User: My target is a hemerythrin HHE cation binding domain protein from Rhodocyclales: MKRHPHLVRLSREHHAALRLGRHLLAGGAAAELRAEHVALVTHFAEEERELAPLLETGGHGALAARLRAEHAHLRSLFATAADGVREAAAGQALIDHVRFEERELFPAIETLFEEVLP

My starting nanobody is: QVQLVESGGGMVQPGGSLRLSCAASGFTSPIFVSSWVRRAPGKGPEWVSYIWQGTGRADYADSVKGRFTISRDNAKNTLYLQMNSLKPEDTALYYCARGVAVGPGKLRTIWGQGTQVTVSS

How does it sit?

Advisor: Every structure and outcome here is computed; nothing comes from measurement. Numbering is sequential along each chain, and residues are the binder's unless marked as the target's.

In CDR1, Phe32 rests on target Leu54 and Thr57. In CDR2, Trp52 lies against target His6, Glu50, Phe113 and Leu117, while Thr55 hydrogen-bonds to target Glu50. In CDR3, Gly105 pairs backbones with target Thr57, and Leu107 touches target Leu112. Val33 and several framework residues meet the target's C-terminal tail.

User: Briefly, what does Asp59 to Tyr do to binding?

Advisor: It is predicted to impair it. Tyrosine keeps the hydrogen bond to target His6 and adds packing, but Arg57 loses its bond to that histidine's backbone and Trp52 leaves target Leu117. The ring may crowd its neighbours. The start remains the working design.

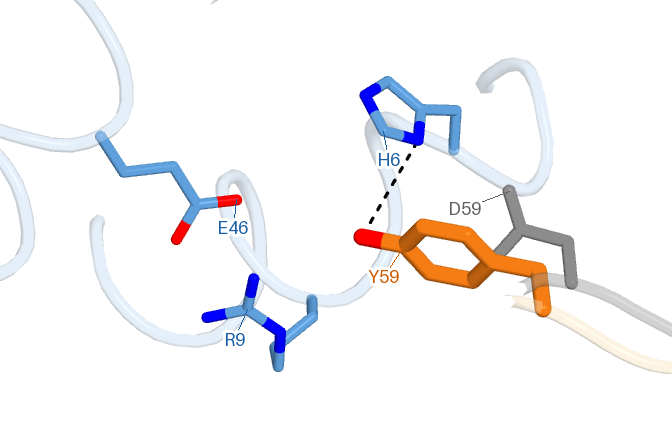
Asp59 to Tyr near target His6, Arg9 and Glu46, with the old side chain gray, the new one orange and target residues blue. Throughout, dashed lines are the polar contacts of just the one model drawn; the description keeps to bonds found in a majority of the models.

User: I need something at least as good as the working design. Does Phe32 to Trp qualify?

Advisor: No, it is predicted to fall far short. No reliable pose emerges, so I can only infer that the larger ring fits poorly against target Leu54 and Thr57. Phe32 stays.

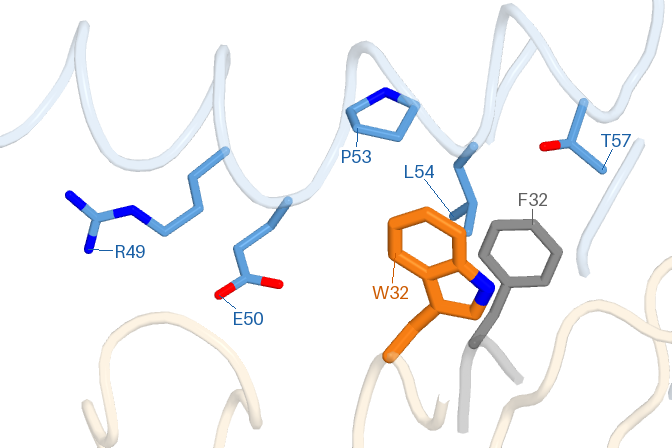
Phe32 to Trp beside target Pro53, Leu54 and Thr57.

User: For tighter binding, is a mutant with Arg57 to Glu, Asp59 to Leu, Gly103 to Lys and Leu107 to Gly worth synthesizing?

Advisor: No, it is expected to bind far worse, and its placement is uncertain. Glutamate would put a like charge near target Glu46, Arg57's salt-bridge partner, and glycine would remove packing against target Leu112 and Val116. Either could contribute; all four are discarded.

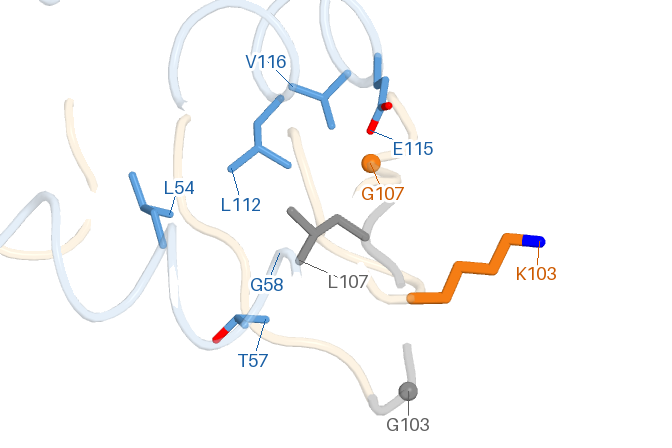
Leu107 to Gly and Gly103 to Lys, with target Gly58, Leu112 and Val116.

User: How do Trp52 to Tyr, Gly54 to Trp, Thr55 to Gln and Ala97 to Val alter recognition?

Advisor: Predicted recognition worsens greatly, with no dependable pose. Three mutations reshape the loop facing target Arg49 and Glu50, which may spoil its fit, but none can be blamed alone. None is kept.

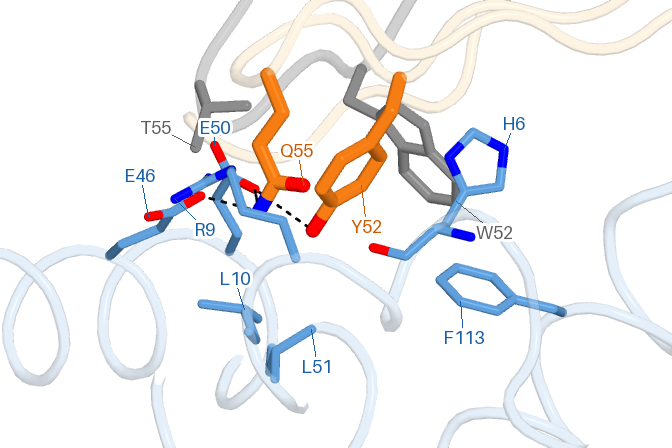
Trp52 to Tyr and Thr55 to Gln, with target His6, Glu50 and Phe113.

User: Do Thr55 to Val and Gly105 to Ile weaken the interaction?

Advisor: Yes, the modelled interaction weakens, so both are dropped. Valine lacks the hydroxyl that bonded to target Glu50, though its backbone makes a bond there. Ile105 loses the backbone pairing with target Thr57, and the binder shifts. Either polar loss could matter.

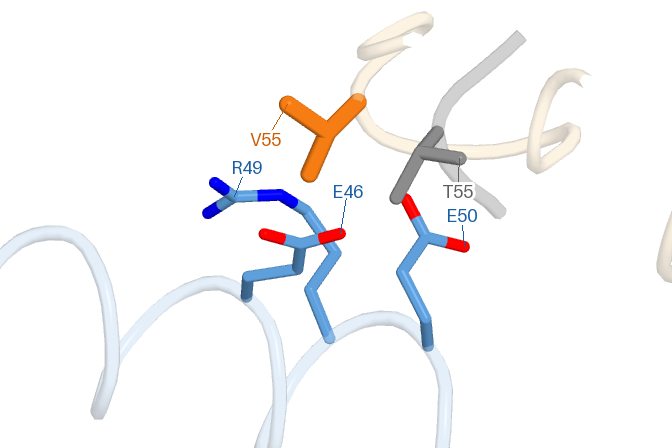
Thr55 to Val beside target Glu46, Arg49 and Glu50.

User: In short, Gly99 to Leu and binding?

Advisor: Predicted binding improves. Glycine only grazed target Val116, whereas leucine packs against target Phe113, plausibly burying more hydrophobic surface. The binder shifts: Val33 trades the tail for target His6, Trp47 meets target Pro5, and Pro45 meets target Leu117. Leu99 joins the working design.

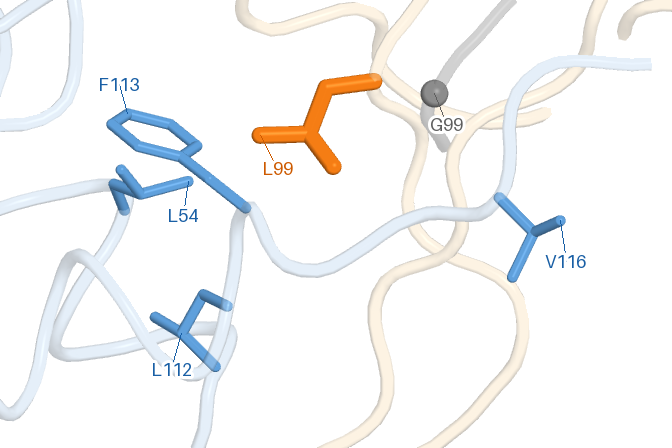
Gly99 to Leu among target Leu54, Leu112, Phe113 and Val116.

User: Does a mutant with Phe32 to Asn, Val33 to Leu, Ala101 to Val and Leu107 to Thr clear that new bar?

Advisor: No, it is predicted to fall far below it, without a trustworthy pose. Phe32 and Leu107 both covered target Leu54, and smaller, polar replacements probably suit that surface poorly, though neither is isolated here. The working design stands.

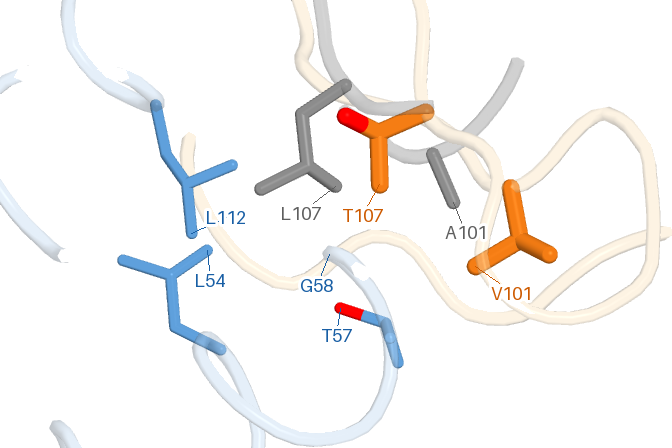
Leu107 to Thr and Ala101 to Val, with target Leu54, Thr57 and Leu112.

User: Would you synthesize the combination of Ser29 to Phe, Pro30 to Gly, Val33 to Glu and Thr55 to Ser?

Advisor: No, its computed binding is far worse, so it is set aside. Positions 29 and 30 make no lasting contact, Glu33 gains a hydrogen bond to target His6, and Ser55 still bonds to target Glu50. However, Trp52 leaves target Leu54 and Arg57 loses a salt bridge to target Glu50. The added hydrogen bonds apparently cannot compensate.

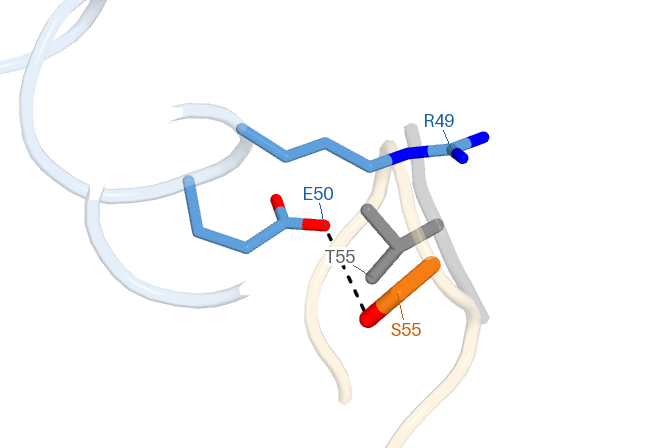
Thr55 to Ser beside target Arg49 and Glu50.

User: How does Gly105 to Asn change recognition?

Advisor: Predicted recognition is essentially unchanged. Asparagine keeps the backbone bond to target Thr57 and touches target Gly59, while Lys106 gains its own backbone bond to that threonine. These additions bring no clear benefit, so Gly105 stays.

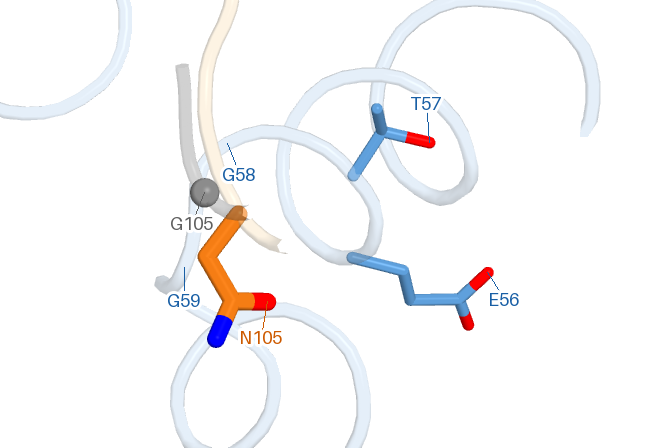
Gly105 to Asn beside target Thr57, Gly58 and Gly59.

User: Do Gly54 to Ala and Leu107 to Val loosen the interaction?

Advisor: No, it is predicted to tighten. Ala54 makes a backbone hydrogen bond to target Arg49, perhaps because alanine steadies the loop. Val107 gives up target Gly58 but still covers target Leu54, Thr57 and Leu112, and Lys106 pairs backbones with target Thr57. The credit cannot be divided, and both are carried forward.

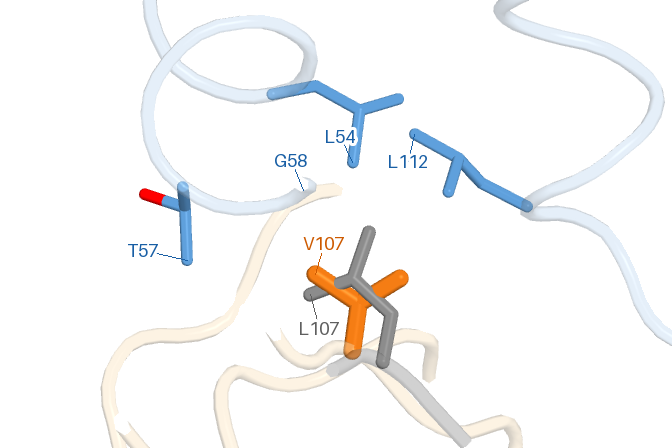
Leu107 to Val among target Leu54, Thr57, Gly58 and Leu112.

User: Briefly, what about Val33 to Ile, Arg57 to Thr, Gly105 to Asn and Arg108 to Lys?

Advisor: Together they improve predicted binding. Ile33 keeps target His6 and also reaches target Phe113. The binder's Thr57 gives up salt bridges to target Glu46 and Glu50 but hydrogen-bonds to the latter, and may relieve repulsion from target Arg9. Asn105 adds contact with target Gly59, while Lys108 only brushes target Glu114. All four enter the working design.

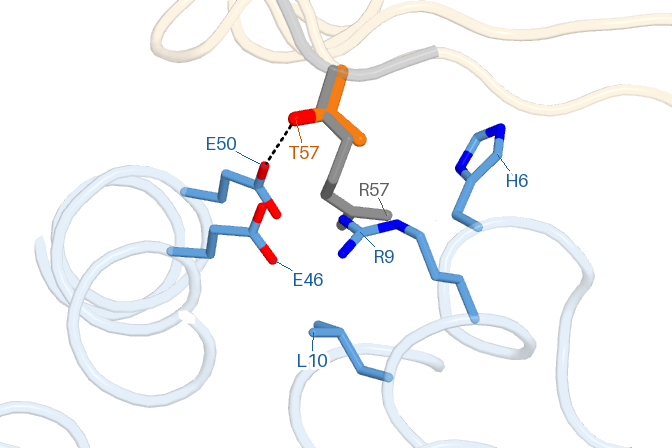
Arg57 to Thr near target Arg9, Glu46 and Glu50.

User: Does a mutant with binder Thr57 to Arg and Leu99 to Gly at least match it?

Advisor: No, it falls short in the predictions. Arginine regains both salt bridges but again sits near the positive target Arg9. Glycine abandons target Leu54 and Phe113, and Val107 loses target Leu112. This fits leucine's earlier benefit, and neither reversal is kept.

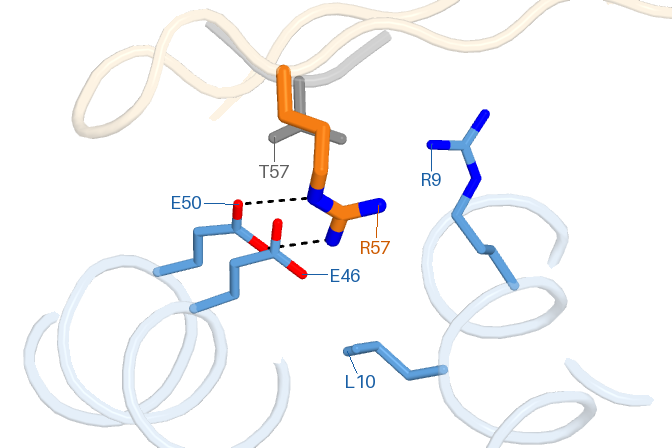
Binder Thr57 to Arg near target Arg9, Glu46 and Glu50.

User: Is Trp52 to Val worth making for tighter binding?

Advisor: No, it is expected to bind far worse. Tryptophan spans target Glu50, Leu51 and Leu54, while valine reaches only the glutamate. A broad ring seems necessary to cover both leucines, so Trp52 stays.

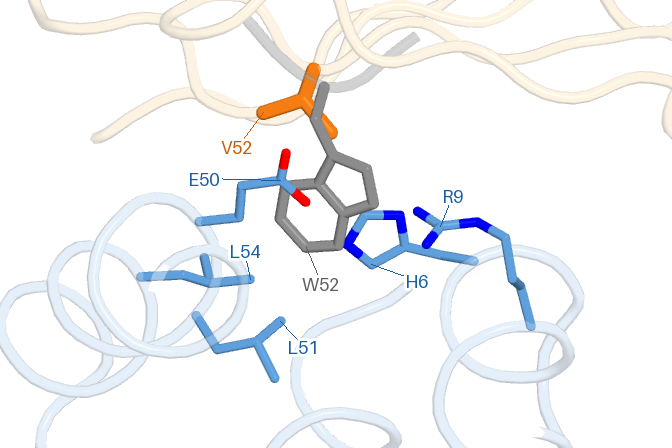
Trp52 to Val beside target Glu50, Leu51 and Leu54.

User: What do Phe32 to Leu and Val100 to Asp do to recognition?

Advisor: Modelled recognition worsens sharply. Leu32 keeps target Leu54 but loses target Pro53 and Thr57, and Ala54's bond to target Arg49 disappears. Position 100 has no steady contact either way, so the lost ring is the likelier cause, though aspartate could act indirectly. Both are dropped.

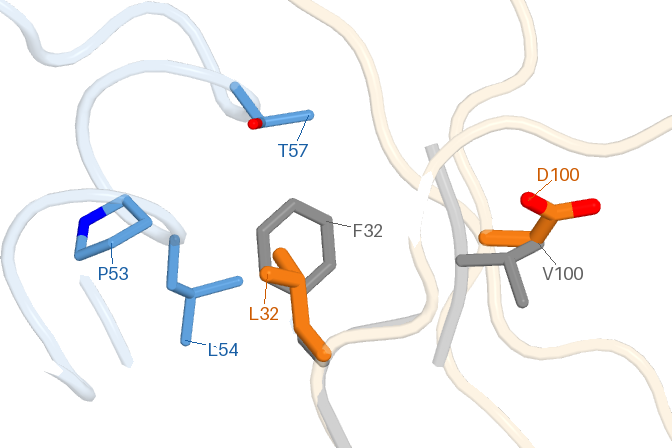
Phe32 to Leu and Val100 to Asp, with target Pro53, Leu54 and Thr57.

User: Does Thr55 to Asn weaken the interaction?

Advisor: Yes, it is predicted to. Asparagine still packs against target Arg49 and Glu50 and bonds to the latter, so its own contacts don't explain the result. Neighbouring Ala54 trades its backbone bond to target Arg49 for packing, suggesting a disturbed loop. Thr55 stays.

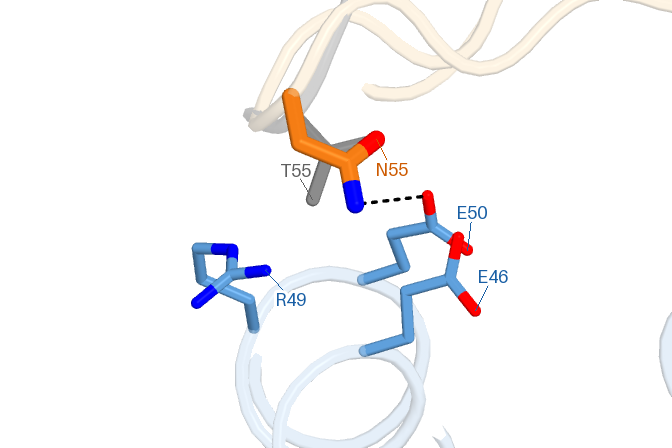
Thr55 to Asn beside target Glu46, Arg49 and Glu50.

User: In brief, how do Phe32 to Tyr and Trp52 to His affect binding?

Advisor: They severely impair predicted binding. Tyr32 preserves the ring's contacts and adds a hydrogen bond to target Thr57. His52 bonds to target Glu50 but loses target Leu51 and Leu54, as valine did, which makes it the stronger suspect. Neither is adopted.

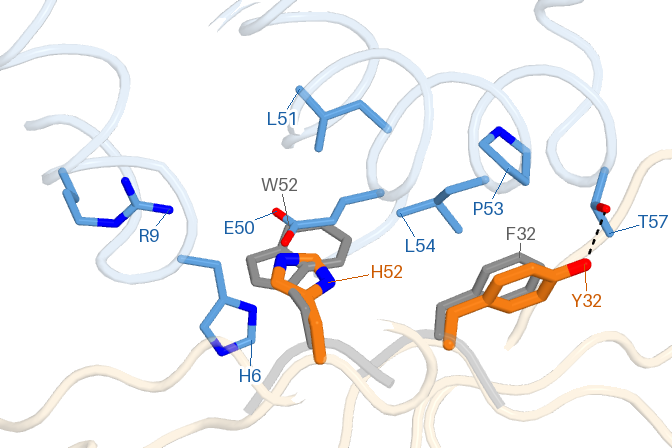
Phe32 to Tyr and Trp52 to His, with target Glu50, Leu51, Leu54 and Thr57.

User: Is a mutant with Phe32 to Leu, Trp52 to Phe, Asn105 to Gly and Lys106 to Arg as good as the working design?

Advisor: No, it is predicted to be far poorer. Leu32 loses target Pro53, Phe52 loses target Leu51, and positions 105 and 106 lose their backbone bonds to target Thr57. A new salt bridge from Asp59 to target Arg9 apparently cannot offset losses in all three loops. The working design is unchanged.

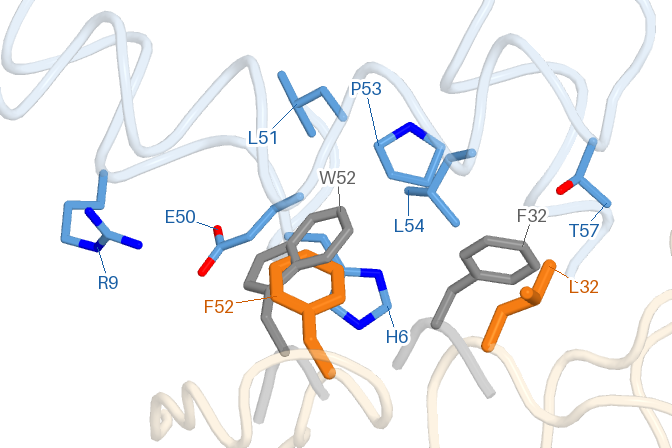
Trp52 to Phe and Phe32 to Leu, with target Leu51, Pro53 and Leu54.

User: Should I synthesize Gln53 to Glu, Ala54 to Gly, binder Thr57 to Arg and Val107 to Leu together?

Advisor: No, expected binding is worse. Glu53 makes no stable contact, and Leu107 touches the same residues as valine. Gly54 loses the bond to target Arg49, Arg57 bridges to target Glu50 but returns positive charge near target Arg9, and Leu99 leaves target Leu54. The cost may be shared, and none is retained.

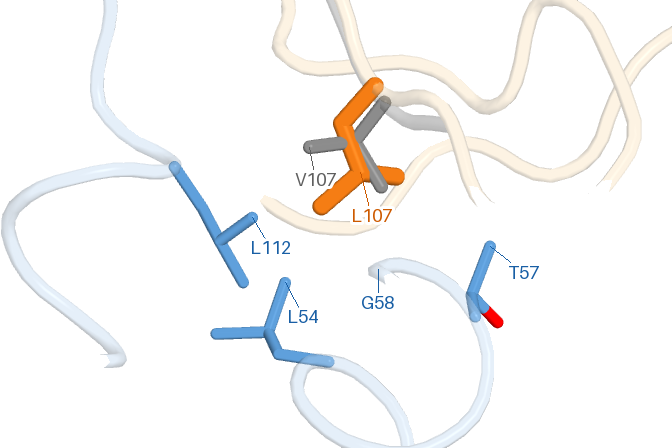
Val107 to Leu among target Leu54, Thr57 and Leu112.

User: Do Phe32 to Leu and Ala54 to Pro weaken the interaction?

Advisor: Yes, the computed interaction weakens greatly, and the binder shifts. Leu32 holds only target Thr57. Proline, which restricts the backbone and lacks an amide hydrogen, loses the bond to target Arg49. Both could contribute, and both are discarded.

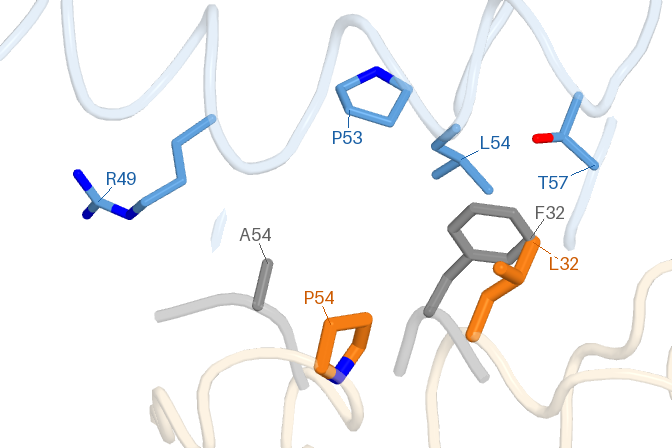
Phe32 to Leu and Ala54 to Pro, with target Arg49, Pro53, Leu54 and Thr57.

User: Which design is best overall?

Advisor: The predictions favor this one: QVQLVESGGGMVQPGGSLRLSCAASGFTSPIFISSWVRRAPGKGPEWVSYIWQATGTADYADSVKGRFTISRDNAKNTLYLQMNSLKPEDTALYYCARLVAVGPNKVKTIWGQGTQVTVSS

It carries Val33 to Ile, Gly54 to Ala, Arg57 to Thr, Gly99 to Leu, Gly105 to Asn, Leu107 to Val and Arg108 to Lys. It is predicted to bind far better than the start, with a confidently modelled interface.

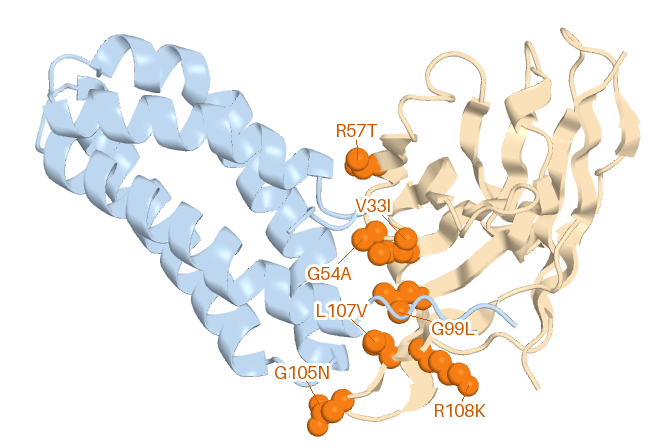
The final complex, with the target pale blue, the binder pale orange and side chains that differ from the start as orange spheres.

User: So what does this target want from a binder?

Advisor: The predictions favor hydrophobic cover around target Leu54 and Phe113: phenylalanine at binder position 32, tryptophan at 52, leucine at 99, and branched aliphatic side chains at 33 and 107. Of the retained mutations, only Leu99 shows a benefit on its own.

Around that core, they favor Ala54 bonding through its backbone to target Arg49, threonines at 55 and 57 bonding to target Glu50, and backbone pairing from 105 and 106 to target Thr57. Framework Pro45 and Trp111 hold the target's tail.

They disfavor shrinking Trp52, replacing Phe32 or Thr55, and tyrosine at 59. More tentatively, since it changes only alongside other positions, they disfavor arginine at 57 beside target Arg9. Extra polar contacts do not appear to repay lost hydrophobic packing.